# Fitting a nanobody to Bacteroides ribose 5-phosphate isomerase A

This site on Bacteroides ribose 5-phosphate isomerase A sets greasy side chains among acidic and basic ones. A binder must cover the nonpolar patches without stranding charges or hydrogen-bonding groups. Every structure and change in binding described here is predicted, and none is measured.

Target sequence: MIKSDKLIANLEYLDNISNKREKKILAEKILPNVKDGDVIGVGSGTTSLIALQMINEKIQNENISIKVIPTSLEISFMCCSFGIPITNLTSNHPDWIFDGADEVDESLNLIKGRGGAMFKEKLLFHSTDKVFVLVDKSKLVKKLCSNFPIPVEIFPNSVVYVEEQLKNLGAYKQLLRNGKGKDGPTITENGNLIIDAWFDNITENLEKDIKLITGVIESGLFLNYKFDLLLP

Starting nanobody: QVQLQESGGGLVQAGGSLRLSCAASGSIGSIYYWGWYRQAPGKQRELVAAIFSSGTTLYANSVKGRFTISRDNAANTVYLQMNSLKPEDTAVYYCNVKAEASYSLVASYWGQGTQVTVSS

Predicted starting complex, target first:
């Protein structure tokens, strides 16, 4: 196992995390779920990173072993730096998972995928009954798409077609997500593009209708999923 | 097929107490979530309190310390104990239930509401 205080584990990144205290409080609420032999699905983003760090402290102190199913290279590299074995859905099912969200409405519907990991995040949500969603109060909204669009991961050579289909479903604004620190659009870890799409009305079928568009890989819209919601 | 029966509303003086009940019946799957919501005249419906099958509870800041959600799994019933009531608590209170429907998904059901009126 690579033990790394080097390039693949950027602890400076953890020092720049906003709302760090609230995220630590959230992480403390899931620590009791960590048991020897667990396979844990770990979402992407800063809340998940802090929670993973605290889980690592617990397993070292209590001399217990876990495996992680990561949703991104970010989580994979953090696991490598901690010496935590990673696995996948080919060989293991998660005993439980945790993740953050970008928005949670009062009916417990979600927007996720601001970090571009929505396909693996949604795959994990489908893989087990034991799902925890960790958010601070800034993520609570009356109506989805209040603060963030619905991200839609798409096959690269489908942009014009998918844009037209999303418009037909009621998207009133769309942006192809731009890359930072590179030329051209954001490329997901799956080699795909992201369209960020805004909707005024989130119908009960919208998630399914978006998924059915040829060229769509997955969306960040999560309607009627089972999870426990945790707040600080 | 699924029916939610709310009860326990009424008129109460400020500082008083009420206990709301919501009983679920019919062909309902495993209940995962019980929520109490309220809607005052001219306002949007808002979450008041919720309890998950795990035992996790949520409360709106405006009711923390005054309201308590609890459930009786054998009776398929959720309760909202409302203490130290204020005129601003006046609203129609609705029960929401989410039950397991299919793999990883839930179905959501709503009651017709019960009126709570708090006089000054």
């Amino acid at each position: 196992m690579i033990k790394s205080d080097k390039l693949i584990a950027n602890l400076e990144y953890l020092d720049n995390i906003s709302n760090k205290r609230e995220k630590k409080i959230l992480a403390e609420k899931i620590l009791p779920n960590v048991k020897d032999g667990d396979v844990i699905g770990v979402g992407s983003g800063t809340t998940s990173l802090i929670a993973l760090q605290m889980i690592n402290e617990k397993i070292q102190n209590e001399n217990i072993s876990i495996k992680v199913i990561p949703t991104s290279l970010e989580i994979s590299f953090m696991c490598c730096s901690f010496g935590i074995p990673i696995t996948n859905l080919t060989s293991n099912h998660p005993d439980w998972i945790f993740d953050g969200a970008d928005e949670v409405d009062e009916s417990l519907n979600l927007i996720k995928g601001r970090g571009g990991a929505m396909f693996k995040e949604k795959l994990l949500f489908h893989s087990t009954d034991k799902v925890f969603v960790l958010v601070d109060k800034s993520k609570l909204v009356k109506k989805l798409c209040s603060n963030f669009p619905i991200p839609v991961e798409i096959f690269p050579n489908s942009v014009v077609y998918v844009e037209e289909q999303l418009k037909n479903l009621g998207a009133y604004k769309q942006l192809l997500r731009n890359g930072k620190g590179k030329d051209g659009p954001t490329i997901t870890e799956n080699g795909n593009l992201i369209i960020d799409a805004w909707f005024d009305n989130i119908t009960e079928n919208l998630e399914k209708d978006i998924k059915l568009i040829t060229g769509v890989i997955e969306s960040g819209l999560f309607l009627n999923y089972k999870f426990d919601l945790l707040l600080p | 097929q699924v029916q939610l029966q709310e009860s326990g509303g009424g008129l109460v003086q400020a500082g008083g107490s009420l206990r709301l009940s919501c009983a679920a019946s019919g062909s309902i799957g495993s209940i995962y979530y019980w929520g109490w919501y309220r809607q005052a005249p001219g306002k949007q419906r808002e979450l008041v309190a919720a309890i998950f099958s795990s035992g996790t509870t949520l409360y709106a800041n405006s009711v923390k310390g005054r309201f308590t959600i609890s459930r009786d799994n054998a009776a398929n019933t959720v309760y909202l104990q409302m203490n130290s009531l204020k005129p601003e608590d006046t609203a129609v209170y609705y029960c929401n239930v989410k039950a397991e429907a299919s793999y990883s998904l839930v179905a959501s059901y709503w009651g017709q509401g019960t009126q709570v009126t708090v006089s000054s």

Residues are numbered sequentially along each chain, without an antibody numbering scheme.

## Around the target's Lys226 and Asp228

What does glutamine in place of Glu100, in the nanobody's CDR3, do? Predicted affinity rises, and this variant becomes the current lead. The salt bridge to target Lys226 becomes a hydrogen bond, with packing retained. Elsewhere, binder Glu46 pairs with target Lys142, while binder Tyr32 and Ser54 lose hydrogen bonds. A neutral amide may be cheaper to bury than a carboxylate.

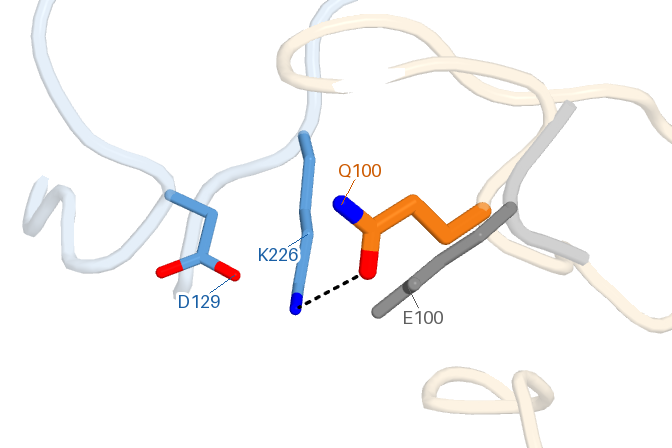
Glutamine in place of Glu100 near Asp129 and Lys226, with the old side chain gray, the new one orange and target residues blue. Here and below, any dashes link polar atoms that lie close in one sampled model; only those that persist from model to model count as bonds in the text.

How about arginine in place of Tyr32 in CDR1, with leucine in place of Phe52 in CDR2? The pair brings a predicted loss. Arg32 forms a salt bridge with target Asp228 but sits near the like charge of Lys226. Leu52 keeps target Leu108 and Leu229 but misses Asp228, and the framework loses two hydrogen bonds to target Glu106. Either swap could be responsible.

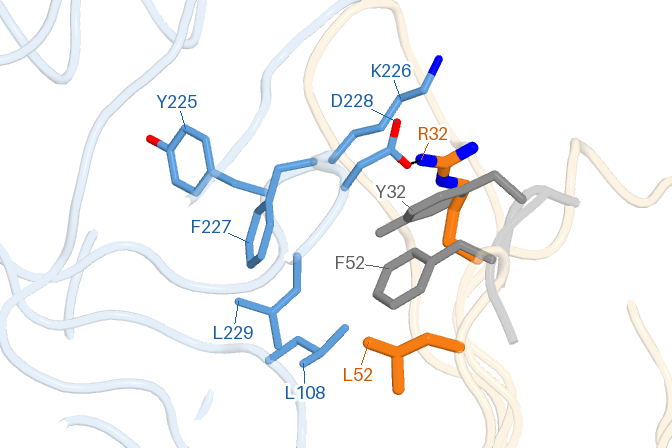
Arginine at 32 and leucine at 52, with target Leu108 and Tyr225 through Leu229.

What happens with leucine in place of Ser54, in CDR2? It is computed to be strongly unfavorable. Serine only grazes target Asp228, whereas leucine rests against both Asp228 and Phe132. Binder Gln100 loses its hydrogen bond, but the contacts do not clearly explain so large a drop.

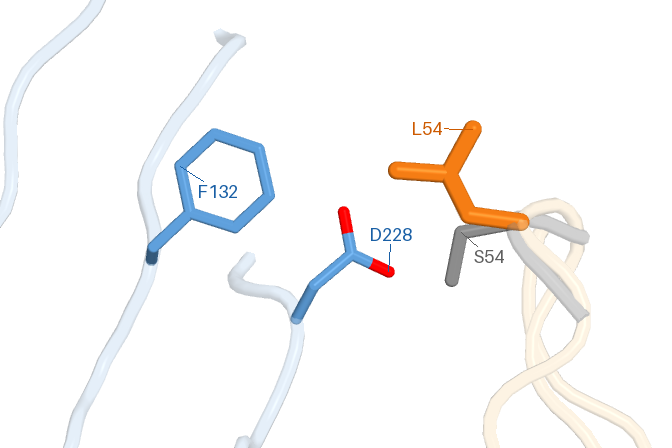
Leucine in place of Ser54, beside target Phe132 and Asp228.

And phenylalanine in place of Tyr32? This variant is far inferior by the score. Either ring lies against target Lys226, yet binder Tyr103 and Leu105 lose packing on target Thr128 and Tyr225. The missing hydroxyl may matter indirectly, by helping to seat the loops.

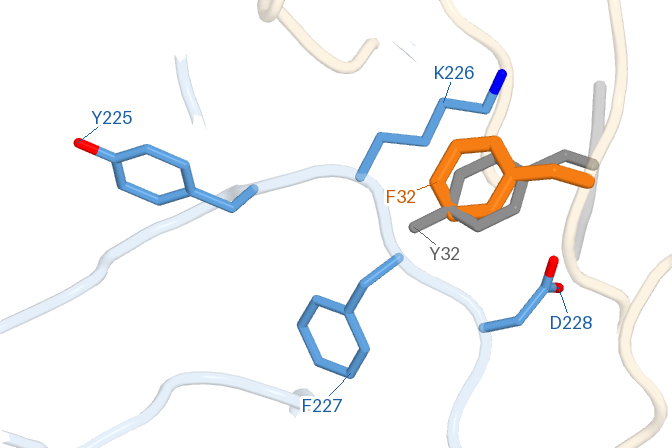
Phenylalanine in place of Tyr32, near target Tyr225 through Asp228.

## The CDR3 loop and the CDR2 flank

What comes of tyrosine in place of Leu105, in CDR3? It is predicted to be about neutral, so the current lead stays. Leucine touches target Tyr225; tyrosine adds a hydrogen bond to it and reaches His126. Binder Gln100 loses its hydrogen bond to target Lys226, perhaps offsetting those additions.

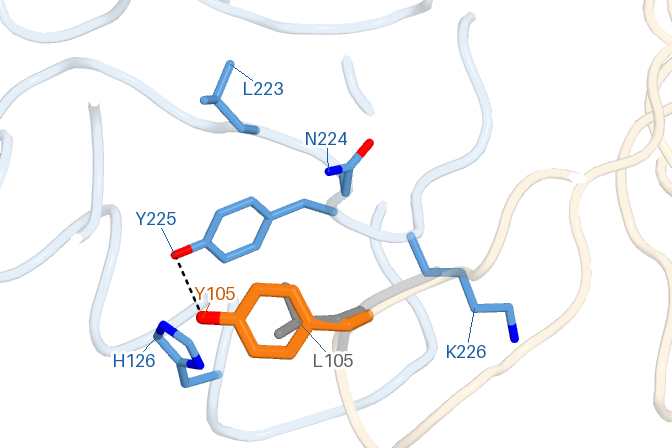
Tyrosine in place of Leu105, with target His126 and Leu223 through Lys226.

How does isoleucine in place of Tyr103, also in CDR3, fare? Predicted affinity falls sharply. Tyrosine lies against target Ser127 and Thr128, while the variant has no reliable bound arrangement. A branched, purely nonpolar side chain may suit this polar patch poorly.

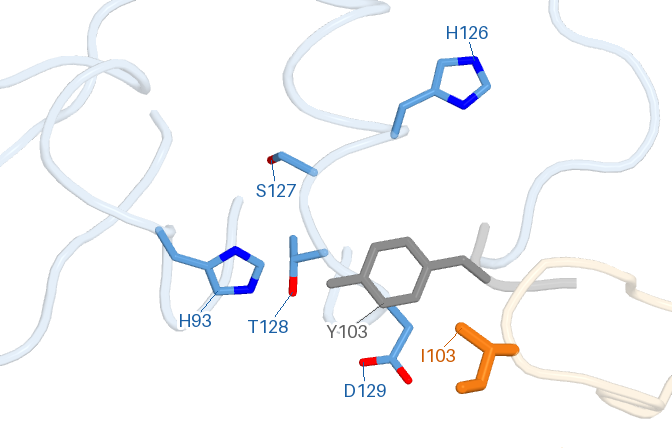
Isoleucine in place of Tyr103, overlaid on the earlier pose near target His126 through Asp129.

What about arginine in place of Leu58, in CDR2? The swap is predicted to be highly deleterious. Leucine nestles against target Leu229 and Leu231, and with arginine the complex cannot be modelled with confidence. Putting a charge against these greasy residues is the likely cost.

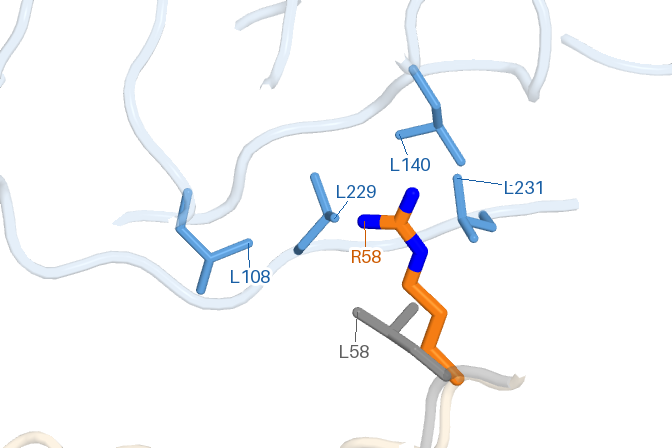
Arginine in place of Leu58, overlaid on the earlier pose near target Leu229 and Leu231.

What follows from arginine in place of Tyr103? It brings a predicted gain and joins Gln100 in the current lead. Packing on target Ser127 and Thr128 gives way to a glancing contact with Asp129. A flexible, positive side chain may suit the acidic neighbor, though no salt bridge appears.

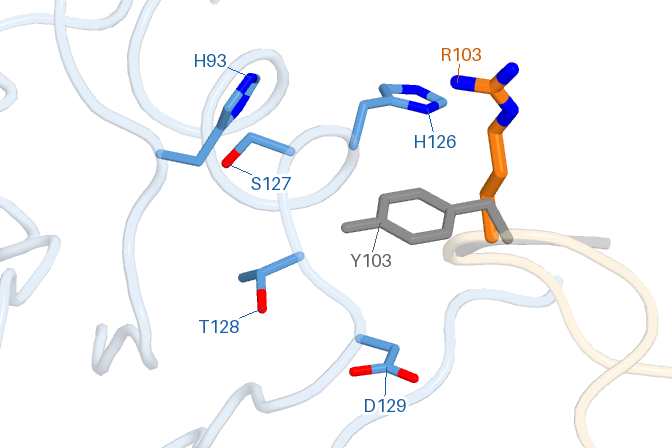
Arginine in place of Tyr103, with target His93 and His126 through Asp129.

How do tyrosine in place of Phe52 and arginine in place of CDR3's Lys98 do together? They give a large predicted loss. In the current lead, both positions contact target Leu108, and Lys98 hydrogen-bonds to the backbone of target Ser107. The variant's placement is uncertain. Either larger side chain might crowd this patch.

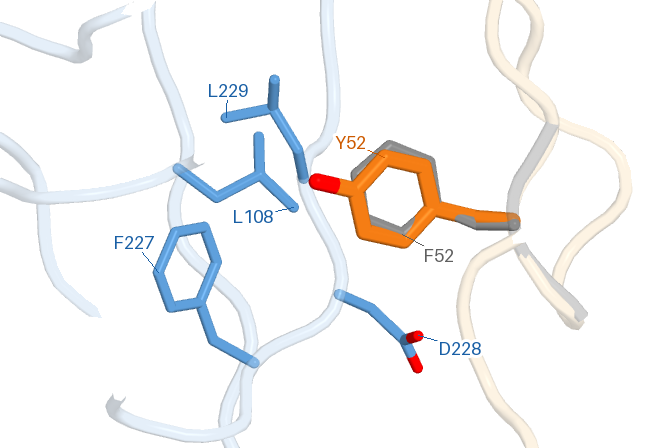
Tyrosine in place of Phe52, overlaid on the earlier pose near target Leu108 and Leu229.

## Along the target's His126 and Asn224 to Lys226

What is the effect of aspartate in place of Ser104, in CDR3? It is computed to be very unfavorable. The hydrogen bond to target His126 survives, but the packing there and the backbone bond to Lys226 go. Binder Val106 also loses its backbone bond to target Asn224. The larger, charged group seems to disturb the pairing of the two backbones.

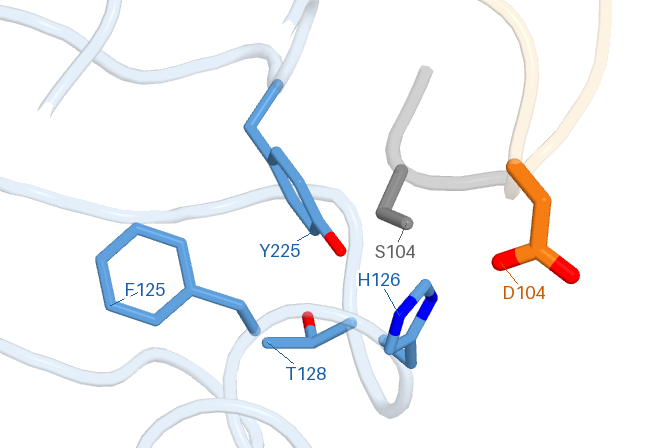
Aspartate in place of Ser104, among target Phe125, His126, Thr128 and Tyr225.

And tyrosine in place of Gln100? Predicted affinity falls steeply. Glutamine both touches and hydrogen-bonds to target Lys226, whereas tyrosine yields no dependable model of the complex. The ring may be too bulky here.

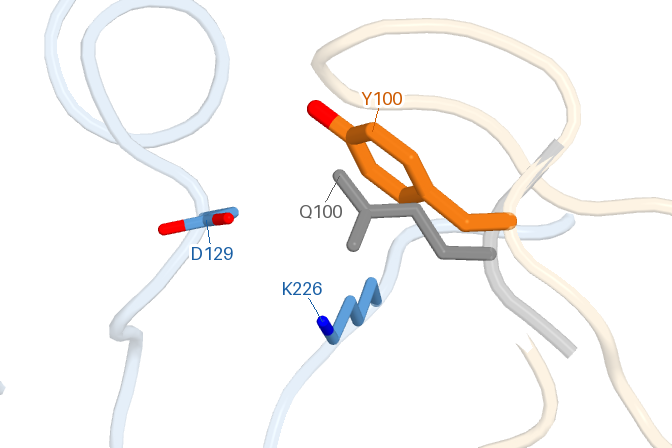
Tyrosine in place of Gln100, near target Asp129 and Lys226.

What of lysine in place of Ser54, with asparagine in place of Gln100? The variant is much inferior by the score. The current lead brushes target Asp228 and bonds to Lys226 from these positions, but the new contacts cannot be established. Asparagine may be too short, although lysine could equally be at fault.

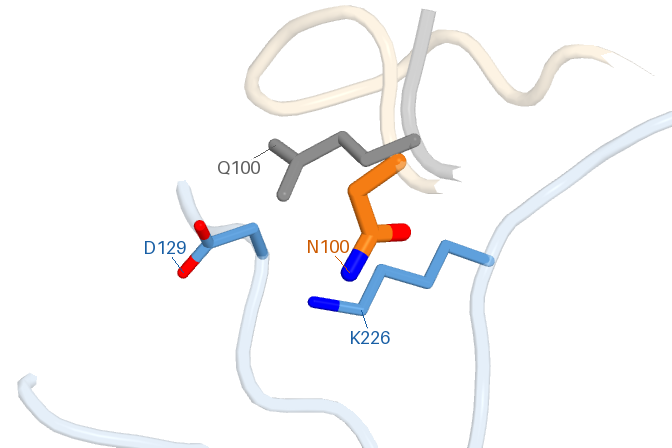
Asparagine in place of Gln100, overlaid on the earlier pose near target Asp129 and Lys226.

How does isoleucine in place of Ser104 turn out? It is predicted to be severely deleterious. It removes the hydroxyl beside target His126, and no trustworthy docking emerges. Together with the aspartate result, this suggests a tight space suited to a small, neutral, polar residue.

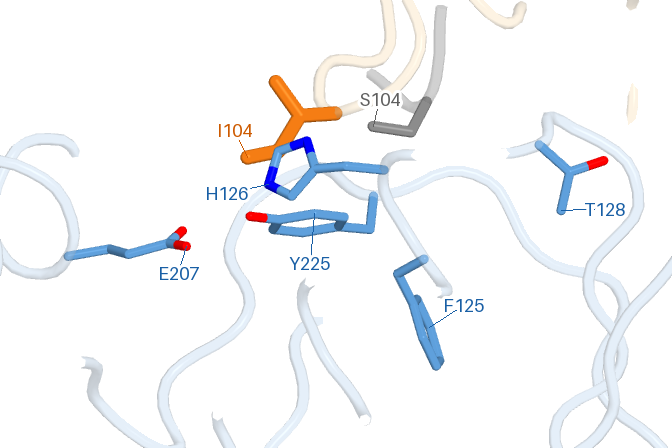
Isoleucine in place of Ser104, overlaid on the earlier pose near target His126 and Tyr225.

What about methionine in place of Leu105, plus tryptophan in place of Val106, both in CDR3? The result is a heavy predicted loss. Methionine loses target Tyr225 and finds no stable partner. Tryptophan touches target Asp129 and Lys226 but gives up valine's backbone bond to Asn224. Binder Gln100 and Ser104 lose hydrogen bonds too, suggesting a displaced loop, though neither swap is isolated.

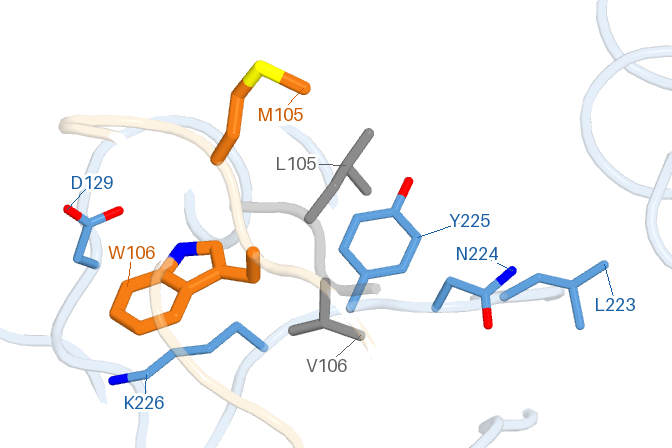
Methionine at 105 and tryptophan at 106, with target Asp129 and Leu223 through Lys226.

## The target's Phe132, Tyr225 and Leu108

What happens with leucine in place of Ser54 and tyrosine in place of Leu105 together? The pair is computed to be favorable, and both enter the current lead. Leu54 again adds packing on target Phe132 and Asp228, while Tyr105 reaches His126 and hydrogen-bonds to Tyr225. Binder Thr56 gains target Leu231, and Gln100 loses its hydrogen bond. Neither swap helped alone, but those variants lacked Arg103, so the gain could reflect the pairing, the new background or both.

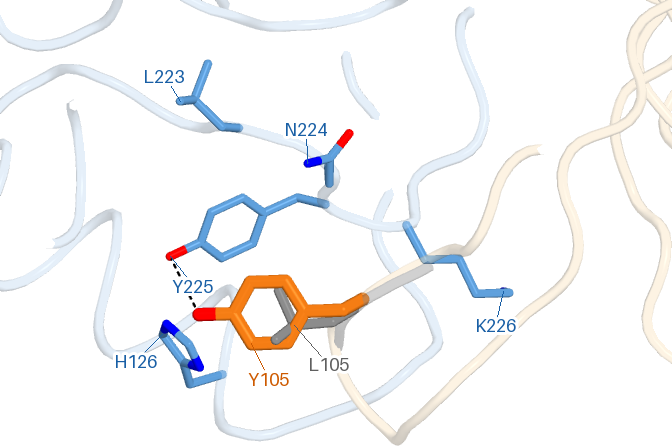
Tyrosine in place of Leu105, beside target His126 and Leu223 through Lys226.

And methionine in place of Tyr33, in CDR1? Predicted affinity falls a long way. Methionine still touches target Leu108, but binder Lys98 loses both Leu108 and the Ser107 backbone. New hydrogen bonds from binder Tyr32 and Ser53 do not compensate. The ring may help hold Lys98 in position.

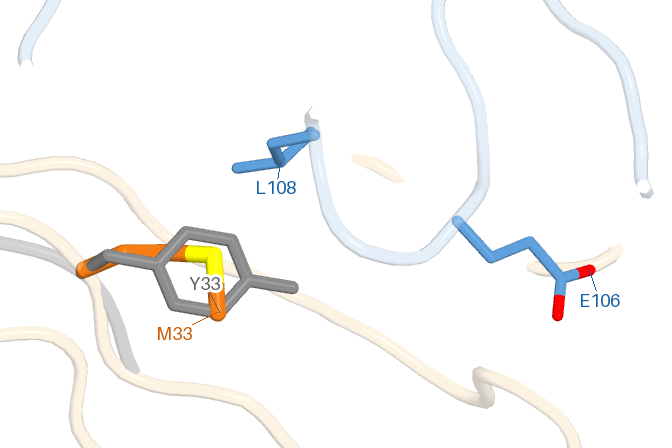
Methionine in place of Tyr33, near target Glu106 and Leu108.

What does leucine in place of Phe52 do alone? It is predicted to be strongly deleterious. Both side chains meet target Leu108 and Leu229, while binder Lys98 shifts its packing from Leu108 to Ser107. The broad ring probably fills this space better.

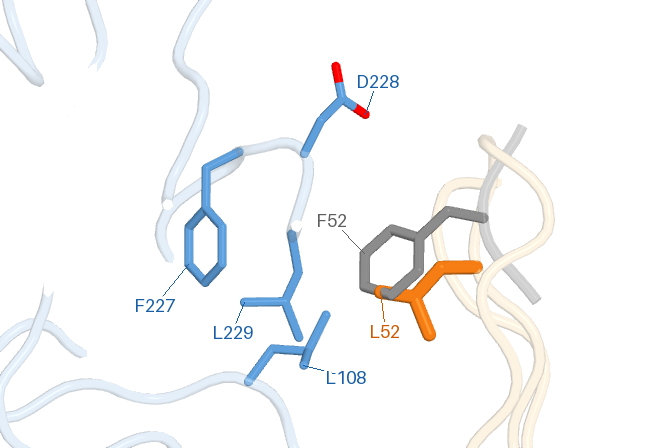
Leucine in place of Phe52, with target Leu108 and Phe227 through Leu229.

## What this target wants

The best design carries Leu54, Gln100, Arg103 and Tyr105, and is far superior to the start by the score.

Final nanobody: QVQLQESGGGLVQAGGSLRLSCAASGSIGSIYYWGWYRQAPGKQRELVAAIFSLGTTLYANSVKGRFTISRDNAANTVYLQMNSLKPEDTAVYYCNVKAQASRSYVASYWGQGTQVTVSS

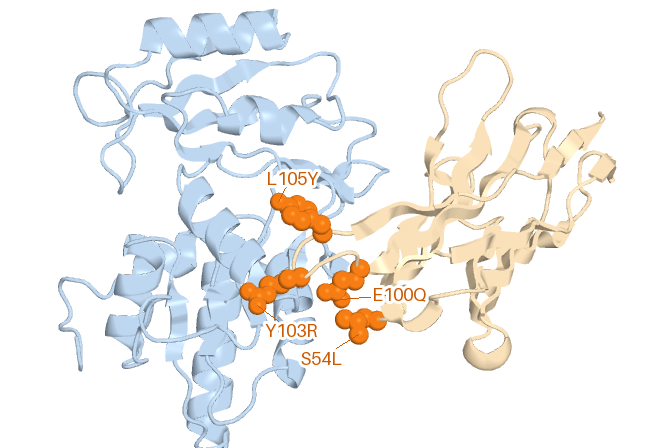
The whole final complex, with the target pale blue, the binder pale orange and the changed side chains as orange spheres.

The predictions favor keeping binder Tyr33, Phe52 and Lys98 around target Leu108, and nonpolar Leu58 against target Leu229 and Leu231. Binder Tyr32 does best with its hydroxyl intact. In CDR3, small Ser104 and Val106 pair with the target backbone at Lys226 and Asn224. Position 100 favors neutral glutamine beside target Lys226, and position 103 a long, positive side chain near target Asp129. Leu54 and Tyr105 are favored as a pair, with Arg103 present.

The predictions argue against charge at 58, bulk at 100 or 104, isoleucine at 103, and losing the rings at 33 or 52. They also caution against adding a contact at the expense of the backbone hydrogen bonds around it.